Target, an ATPase from Brocadia (possibly a single domain): MRGKKAIGFEVKAATVWKKEYSGVLNQRFREKLLQKCFGIYLGDTRLKDHEVHVLPLKEFMRDIALGKILNIA

Starting nanobody (VHH): EVQLVESGGGLVQPGGSLRLSCAASGRIFGILYMGWYRQAPGKGRELVAGILLPSGRIGYADSVKGRFTISRDNAKNTLYLQMNSLRPEDTAVYYCAFLIRSDPDNPGVYVLYWGQGTLVTVSS

Predicted starting complex, target first:
């Protein structure tokens, strides 16, 4: 049985993204358990912390409209 | 497995109101995000409003602030959009989108589901 591709999400009600928020996602990505990793927070700047794409909430909502979030059937 | 069904679209005069609903059914073990999107003829799909469920934080597109209100009923996995003071430029197909965990054995796995769309036409 093949494993399913997965998208990891971490969500914080914080305006500053701390590196510790990305830890579990980056570990799961290194273990090849996740295809993509997103962090969602209340700050204003798009960031990348290793493999985690960190997005302001409003940017995340726009990325959905642009088809930048994978669909898993 | 998971289905989203929009309803409430129709023809309405400028200044009128409509209420859209989006009901989710199927194997749902968590919802991270719910949102409304719209696509006007000849244009790309755009954000209308969304709710991030862990925090309950709501975001609106600037073009609908003060006129549209997003809300939800957690007990029914249903998302609503109250649209007031409708304008011809609000004419579009409206889609709901949910980010759903549908597999209890994979808590980190979320899938983005879309509804089929409901047409809103604002015209005199």
């Amino acid at each position: 049985m093949r494993g399913k591709k997965a998208i990891g999400f971490e969500v914080k009600a914080a305006t500053v993204w701390k590196k510790e928020y990305s830890g579990v996602l980056n570990q799961r990505f290194r273990e090849k358990l996740l295809q993509k990793c997103f962090g969602i927070y209340l700050g204003d700047t798009r960031l990348k912390d290793h493999e985690v794409h960190v997005l302001p909430l409003k940017e995340f909502m726009r990325d959905i409209a642009l088809g930048k979030i994978l669909n898993i059937a | 497995e998971v289905q989203l069904v929009e309803s409430g679209g129709g023809l309405v005069q400028p200044g009128g109101s409509l209420r859209l609903s989006c009901a989710a059914s199927g194997r749902i073990f968590g919802i991270l995000y719910m949102g409304w999107y719209r696509q006007a003829p000849g244009k790309g799909r755009e954000l209308v409003a969304g709710i991030l469920l862990p925090s309950g934080r709501i975001g609106y597109a600037d073009s609908v602030k003060g006129r549209f209100t997003i809300s939800r009923d957690n007990a029914k996995n249903t998302l609503y959009l109250q649209m007031n003071s409708l304008r011809p430029e609000d004419t579009a197909v409206y889609y709901c989108a949910f980010l759903i965990r549908s597999d209890p054995d994979n808590p980190g796995v979320y899938v983005l589901y879309w509804g089929q769309g409901t047409l809103v036409t604002v015209s005199s």

The site comprised target strand residues A6 to V11 and I40; helical residues V24, L25, R28, L57, F60, M61, I64 and A65; and loop residues A13, L33, L34, L42, N71 and A73. Numbering was sequential along each chain, without an antibody scheme. All structures were computed, and changes in binding were read from a prediction model's score for the interface, not measured. The starting nanobody, the first running best, could not be placed reliably on the target.

## Variant 1: G59→W

This CDR2 substitution was predicted to be neutral. Neither the glycine nor the tryptophan design docked convincingly, so no contacts could be compared. Glycine was retained.

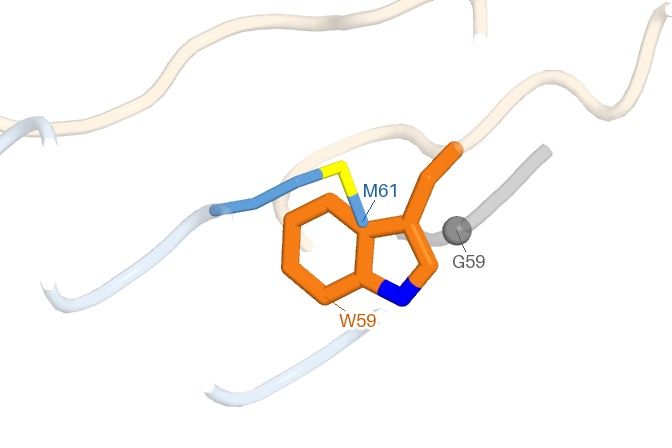
G59→W beside target M61, with the old side chain in gray, the new in orange and target residues in blue. Only one of the repeated predictions is pictured each time, with dashes for its possible hydrogen bonds; the discussion ignores those that don't recur across predictions.

## Variant 2: Y110→L

Leucine at this CDR3 position was inferior by the score and was dropped. The binding mode stayed uncertain, leaving no structural explanation.

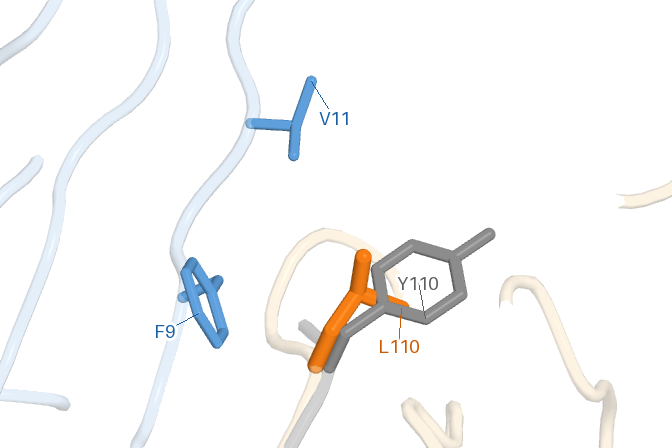
Y110→L with target F9 and V11, the old binder superposed on the new pose.

## Variant 3: Y110→M

Methionine at the same position was predicted to be deleterious. This flexible hydrophobic side chain also yielded no dependable pose, and tyrosine stayed.

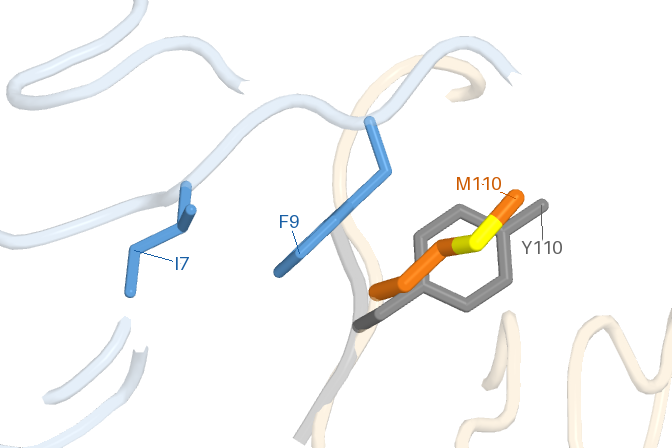
Y110→M with target I7 and F9.

## Variant 4: L112→V

Shortening this CDR3 side chain was computed to make little difference. With neither design reliably docked, the result said little about the position, and leucine was kept.

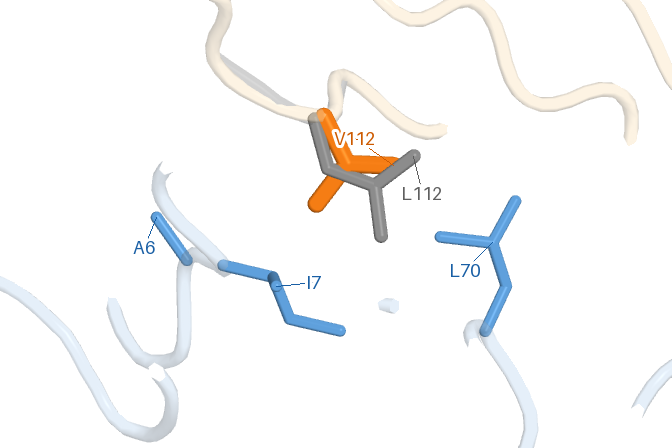
L112→V with target A6, I7 and L70, the old binder superposed on the new pose.

## Variant 5: L112→I

Isoleucine was roughly equivalent to leucine by the score. The exchange preserved size and hydrophobicity, the pose remained unresolved, and the running best was unchanged.

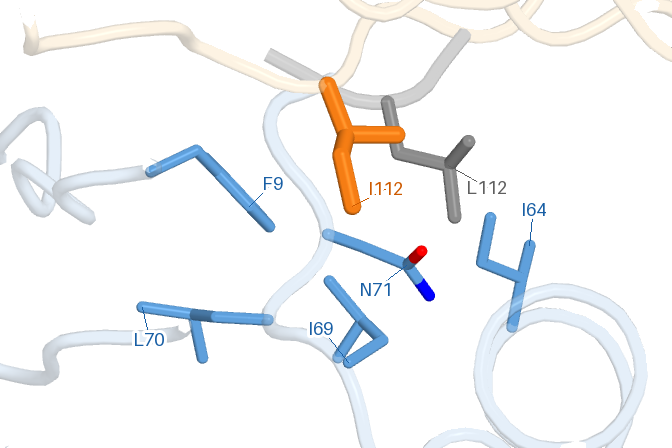
L112→I with target F9, I64, I69, L70 and N71.

## Variant 6: L99→W

Tryptophan at this CDR3 position was computed to be unfavorable and was discarded. No trustworthy contacts were available to explain why.

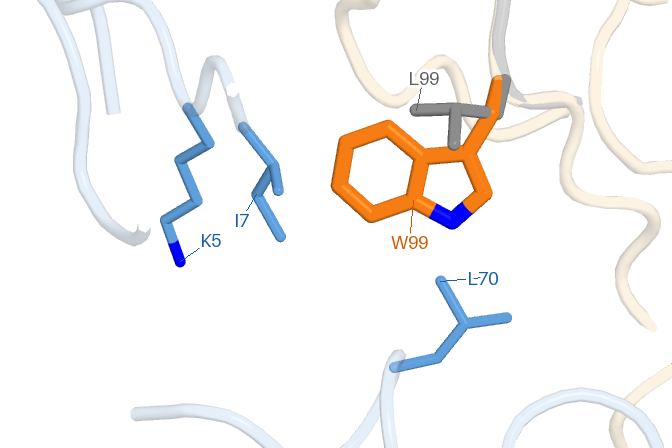
L99→W with target K5, I7 and L70, the old binder superposed on the new pose.

## Variant 7: Y110→S

The serine variant was predicted to bind far more tightly and became the running best. A defined pose emerged, in which binder S110 rested against target F9 and formed a main-chain hydrogen bond with the backbone of target I7.

Such a bond does not use the side chain, so serine's advantage was probably indirect. A small residue may have let CDR3 lie close along the target strand, where the bulkier tyrosine, leucine and methionine could not. Its polarity may also have contributed.

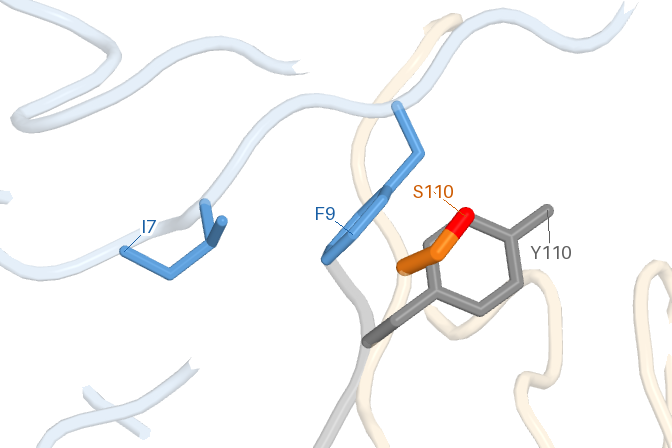
Y110→S with target I7 and F9.

## Variant 8: L112→N

Asparagine was predicted to destabilize the complex severely and was rejected. In the newly defined pose, binder L112 lay against target I64; after substitution, the nanobody could no longer be placed reliably. A polar amide was presumably a poor partner for this aliphatic patch.

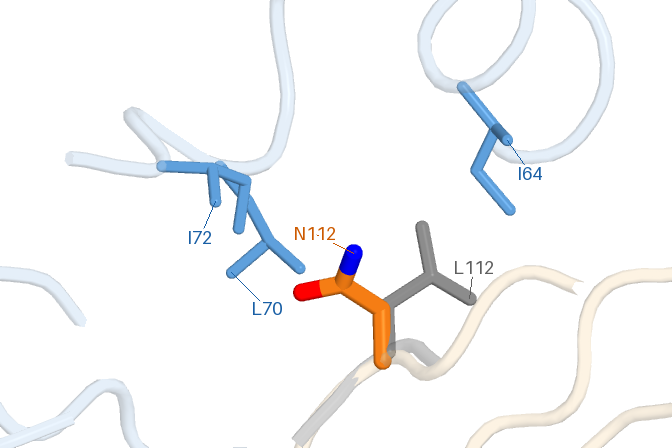
L112→N with target I64, L70 and I72, the variant superposed on the earlier design's pose.

## Variant 9: V109→Q

This CDR3 substitution was predicted to be beneficial and joined S110 in the running best. Valine had contacted only target A6, whereas glutamine also reached target L34. Binder N106 additionally gained a hydrogen bond to the backbone of target L33. The longer side chain, whose methylene groups can pack against nonpolar residues, may have tied CDR3 to this target loop.

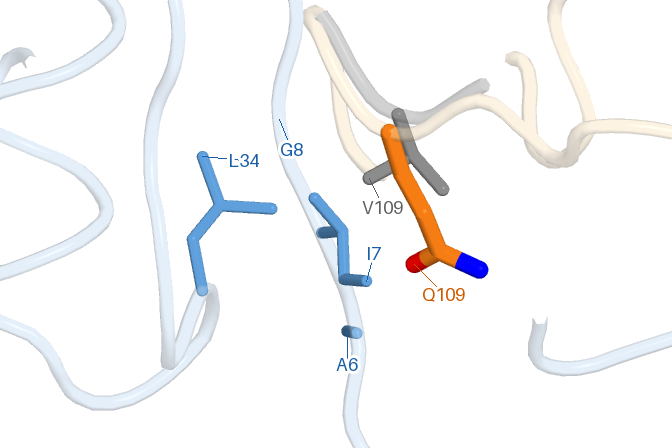
V109→Q with target A6, I7, G8 and L34.

## Variant 10: Y33→W

Enlarging this CDR1 aromatic residue was computed to be highly unfavorable. Binder Y33 had nestled against helical target residues F60, M61 and I64, but tryptophan left the complex without a dependable pose. The fused rings were probably too large for this space, and tyrosine was retained.

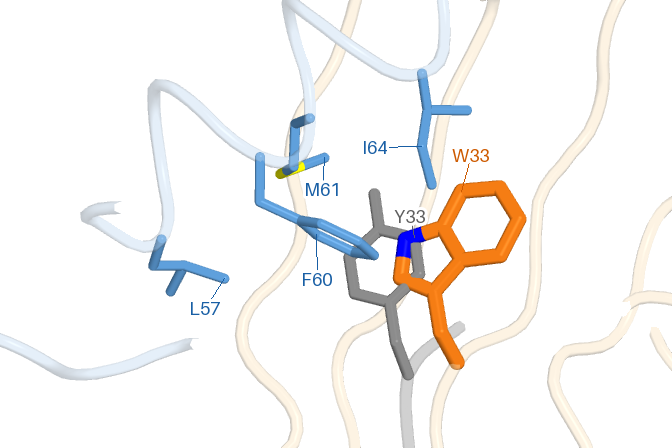
Y33→W with target L57, F60, M61 and I64.

## Variant 11: L52→F

Phenylalanine at this CDR2 position was markedly inferior by the score and was not kept. It preserved leucine's contacts with target V11, I40 and L57 and added K12 and L42. Elsewhere, binder P54 met target V11, binder L112 met target L70, and binder N106 exchanged its hydrogen bond to the target L33 backbone for one to R28.

The added contacts did not explain the decline. The ring may have overfilled a hollow that suited leucine, forcing small adjustments across the interface.

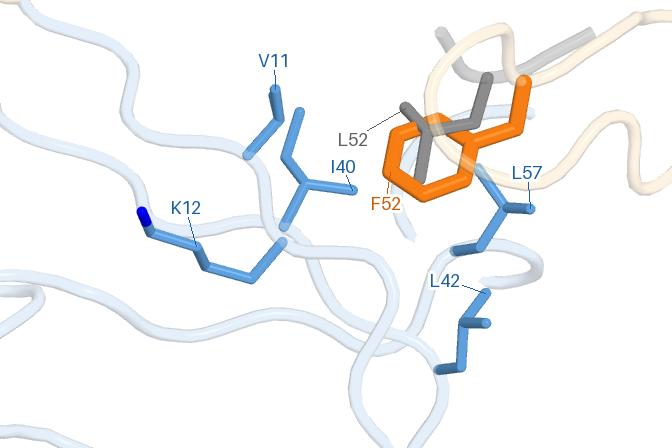
L52→F with target V11, K12, I40, L42 and L57.

## Variant 12: R57→L

This CDR2 variant was predicted to bind much more weakly and was discarded. Binder R57 had lain against target L42 and L57; the replacement kept L42 but contacted A13 instead of target L57. The nanobody shifted, losing the contact of its L32 with target V11 and the hydrogen bonds from its R101 and N106 to the backbones of target F9 and L33. Although the neighbors were hydrophobic, arginine's reach apparently held the pose better than a shorter nonpolar side chain.

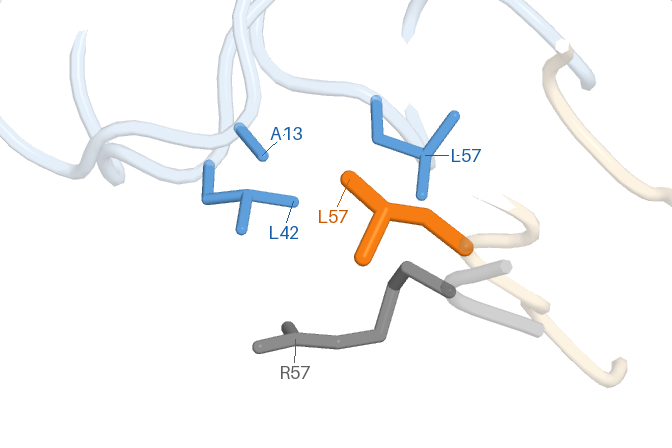
Binder R57→L with target A13, L42 and L57.

## Variant 13: D105→G

Removing this CDR3 side chain was predicted to be neutral, and aspartate stayed. It had only grazed target R28, and glycine made no persistent contact. Binder P107 gained packing and a main-chain hydrogen bond with target R28, and binder Y33 reached target L57, while the bonds from binder R101 and N106 to the target backbone disappeared. Gains and losses may have balanced, suggesting that neither lost bond was indispensable.

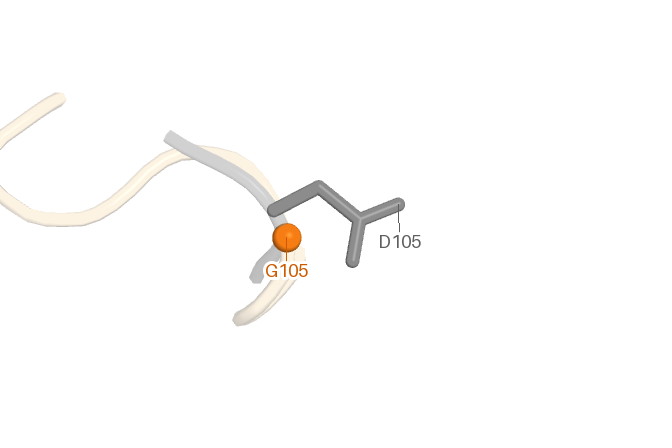
D105→G, with no target residue close enough to be drawn.

## Variant 14: G59→I

Isoleucine left predicted binding essentially unchanged and was not carried forward. Glycine had made only marginal contact with target M61, whereas isoleucine lay against target L57, K58 and M61. Binder L112 also reached target I69. The position evidently had room for a side chain, but the extra packing brought no computed advantage.

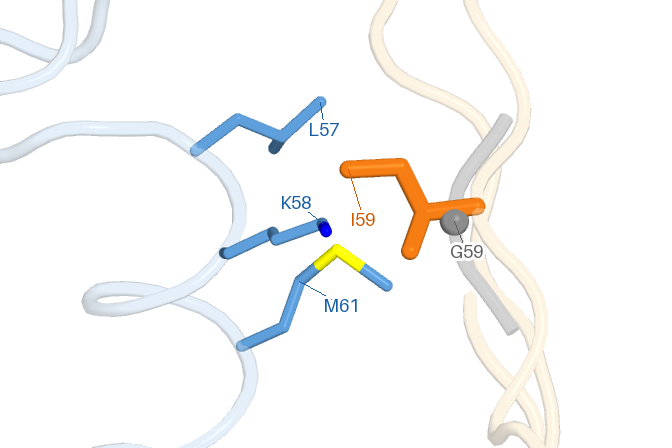
G59→I with target L57, K58 and M61.

## Variant 15: L112→R

Arginine was predicted to be strongly deleterious and was rejected. Like asparagine, it replaced leucine's contact with target I64 and left no reliable pose. Together, these results suggested a need for a nonpolar residue here. The neutral valine and isoleucine results were compatible with this, although they came from a design without a defined pose.

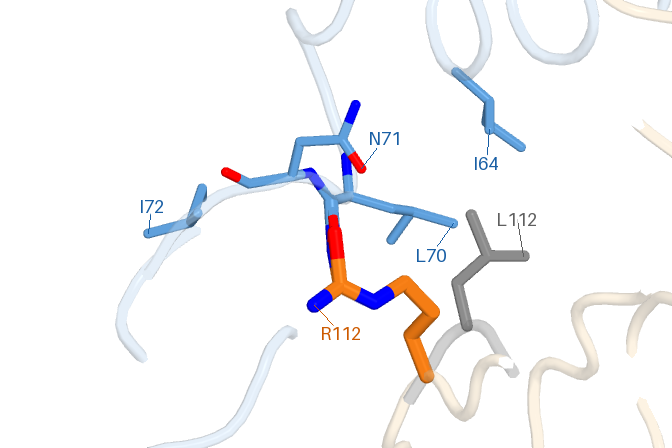
L112→R with target I64, L70, N71 and I72.

## Variant 16: S55→I

This CDR2 substitution was predicted to destabilize the complex, so serine remained. Serine had contacted target A13 alone, and isoleucine added V11 and L42. Binder L32 gained contact with target F9 and binder N106 bonded to target R28, but the hydrogen bonds to the backbones of target F9 and L33 were lost. Because the neutral D105→G variant also lost those bonds, they were an incomplete explanation; the branched side chain may have crowded CDR2.

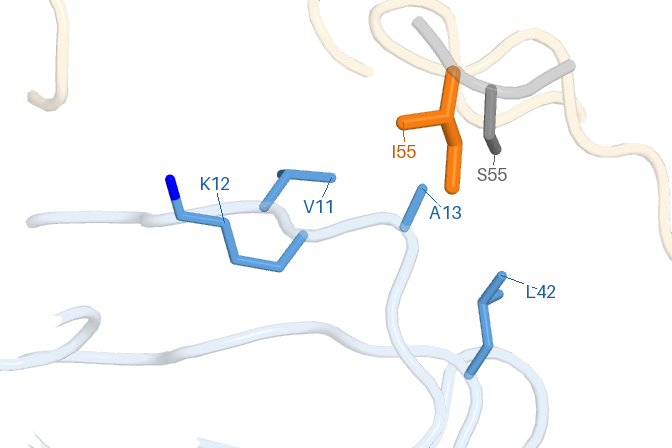
S55→I with target V11, K12, A13 and L42.

## Variant 17: G50→F

Phenylalanine at the base of CDR2 was far inferior by the score and was dropped. Binder G50 had just brushed target M61, and the substituted design had no convincing pose. Unlike position 59, this glycine probably bordered a gap too narrow for a large side chain.

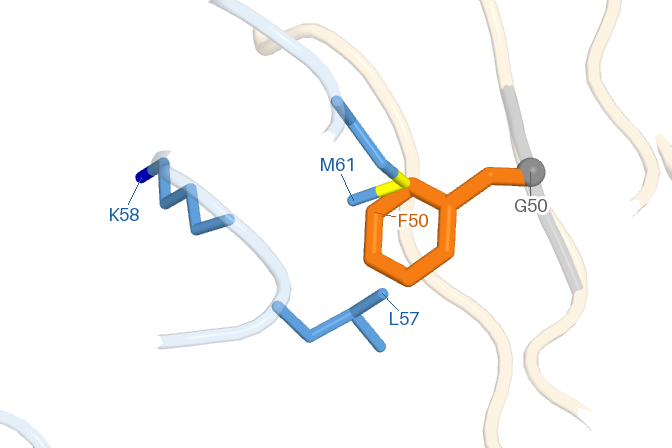
G50→F with target L57, K58 and M61, the variant superposed on the earlier design's pose.

## Variant 18: R101→N

This CDR3 substitution was computed to be very unfavorable and was not adopted. Binder R101 had formed a salt bridge with target E10 and a hydrogen bond to the target F9 backbone. The shorter, uncharged asparagine made no lasting contact. The pose shifted, breaking the main-chain bond between binder G108 and target F9, the bond from binder N106 to target L33, and the packing of binder Q109 against target L34. Arginine's charge and length therefore appeared to anchor CDR3 along the strand.

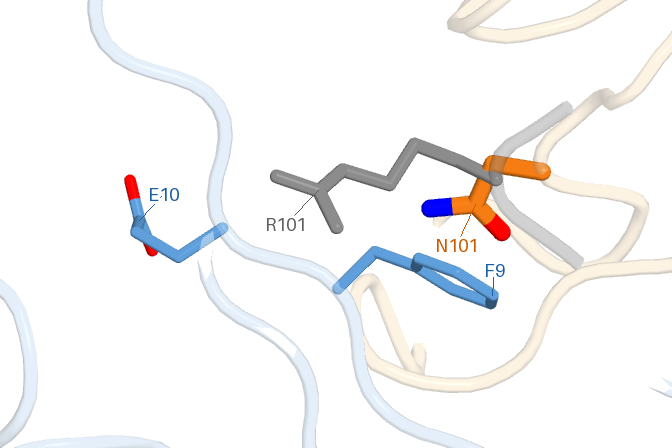
R101→N with target F9 and E10.

## Final design and target preferences

The best design overall carried V109→Q/Y110→S and was predicted to bind far more tightly than the start, with a confidently modelled interface.

Final sequence: EVQLVESGGGLVQPGGSLRLSCAASGRIFGILYMGWYRQAPGKGRELVAGILLPSGRIGYADSVKGRFTISRDNAKNTLYLQMNSLRPEDTAVYYCAFLIRSDPDNPGQSVLYWGQGTLVTVSS

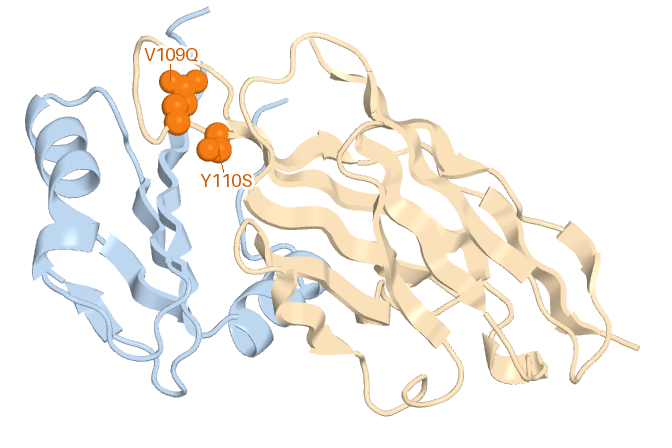
The final complex, with the target in pale blue, the binder in pale orange and side chains differing from the start as orange spheres.

The predictions favored a CDR3 lying close along the exposed target strand, with binder G108 and S110 bonding backbone to backbone with target F9 and I7. They favored a small residue at binder position 110, glutamine's reach toward target L34 at 109, and a long, positive side chain at 101 facing target E10.

Around the strand, they favored closely fitted nonpolar packing: binder Y33 and L112 on the target helix bearing F60, M61 and I64, binder L52 among target V11, I40 and L57, and the long binder R57 across target L42 and L57. Binder framework residues Y37, L47 and W114 also met that helix, Y37 bonding to the M61 backbone, but were not varied.

The predictions disfavored added bulk at binder positions 33, 50, 52 and 55, and more tentatively at 99, which contacted target F9. They also disfavored polar residues at 112 and shorter replacements for either interface arginine. Positions 59 and 105 tolerated the substitutions tried. Additional contacts alone did not ensure tighter predicted binding; the largest gain came with a smaller side chain that allowed backbone pairing in the model.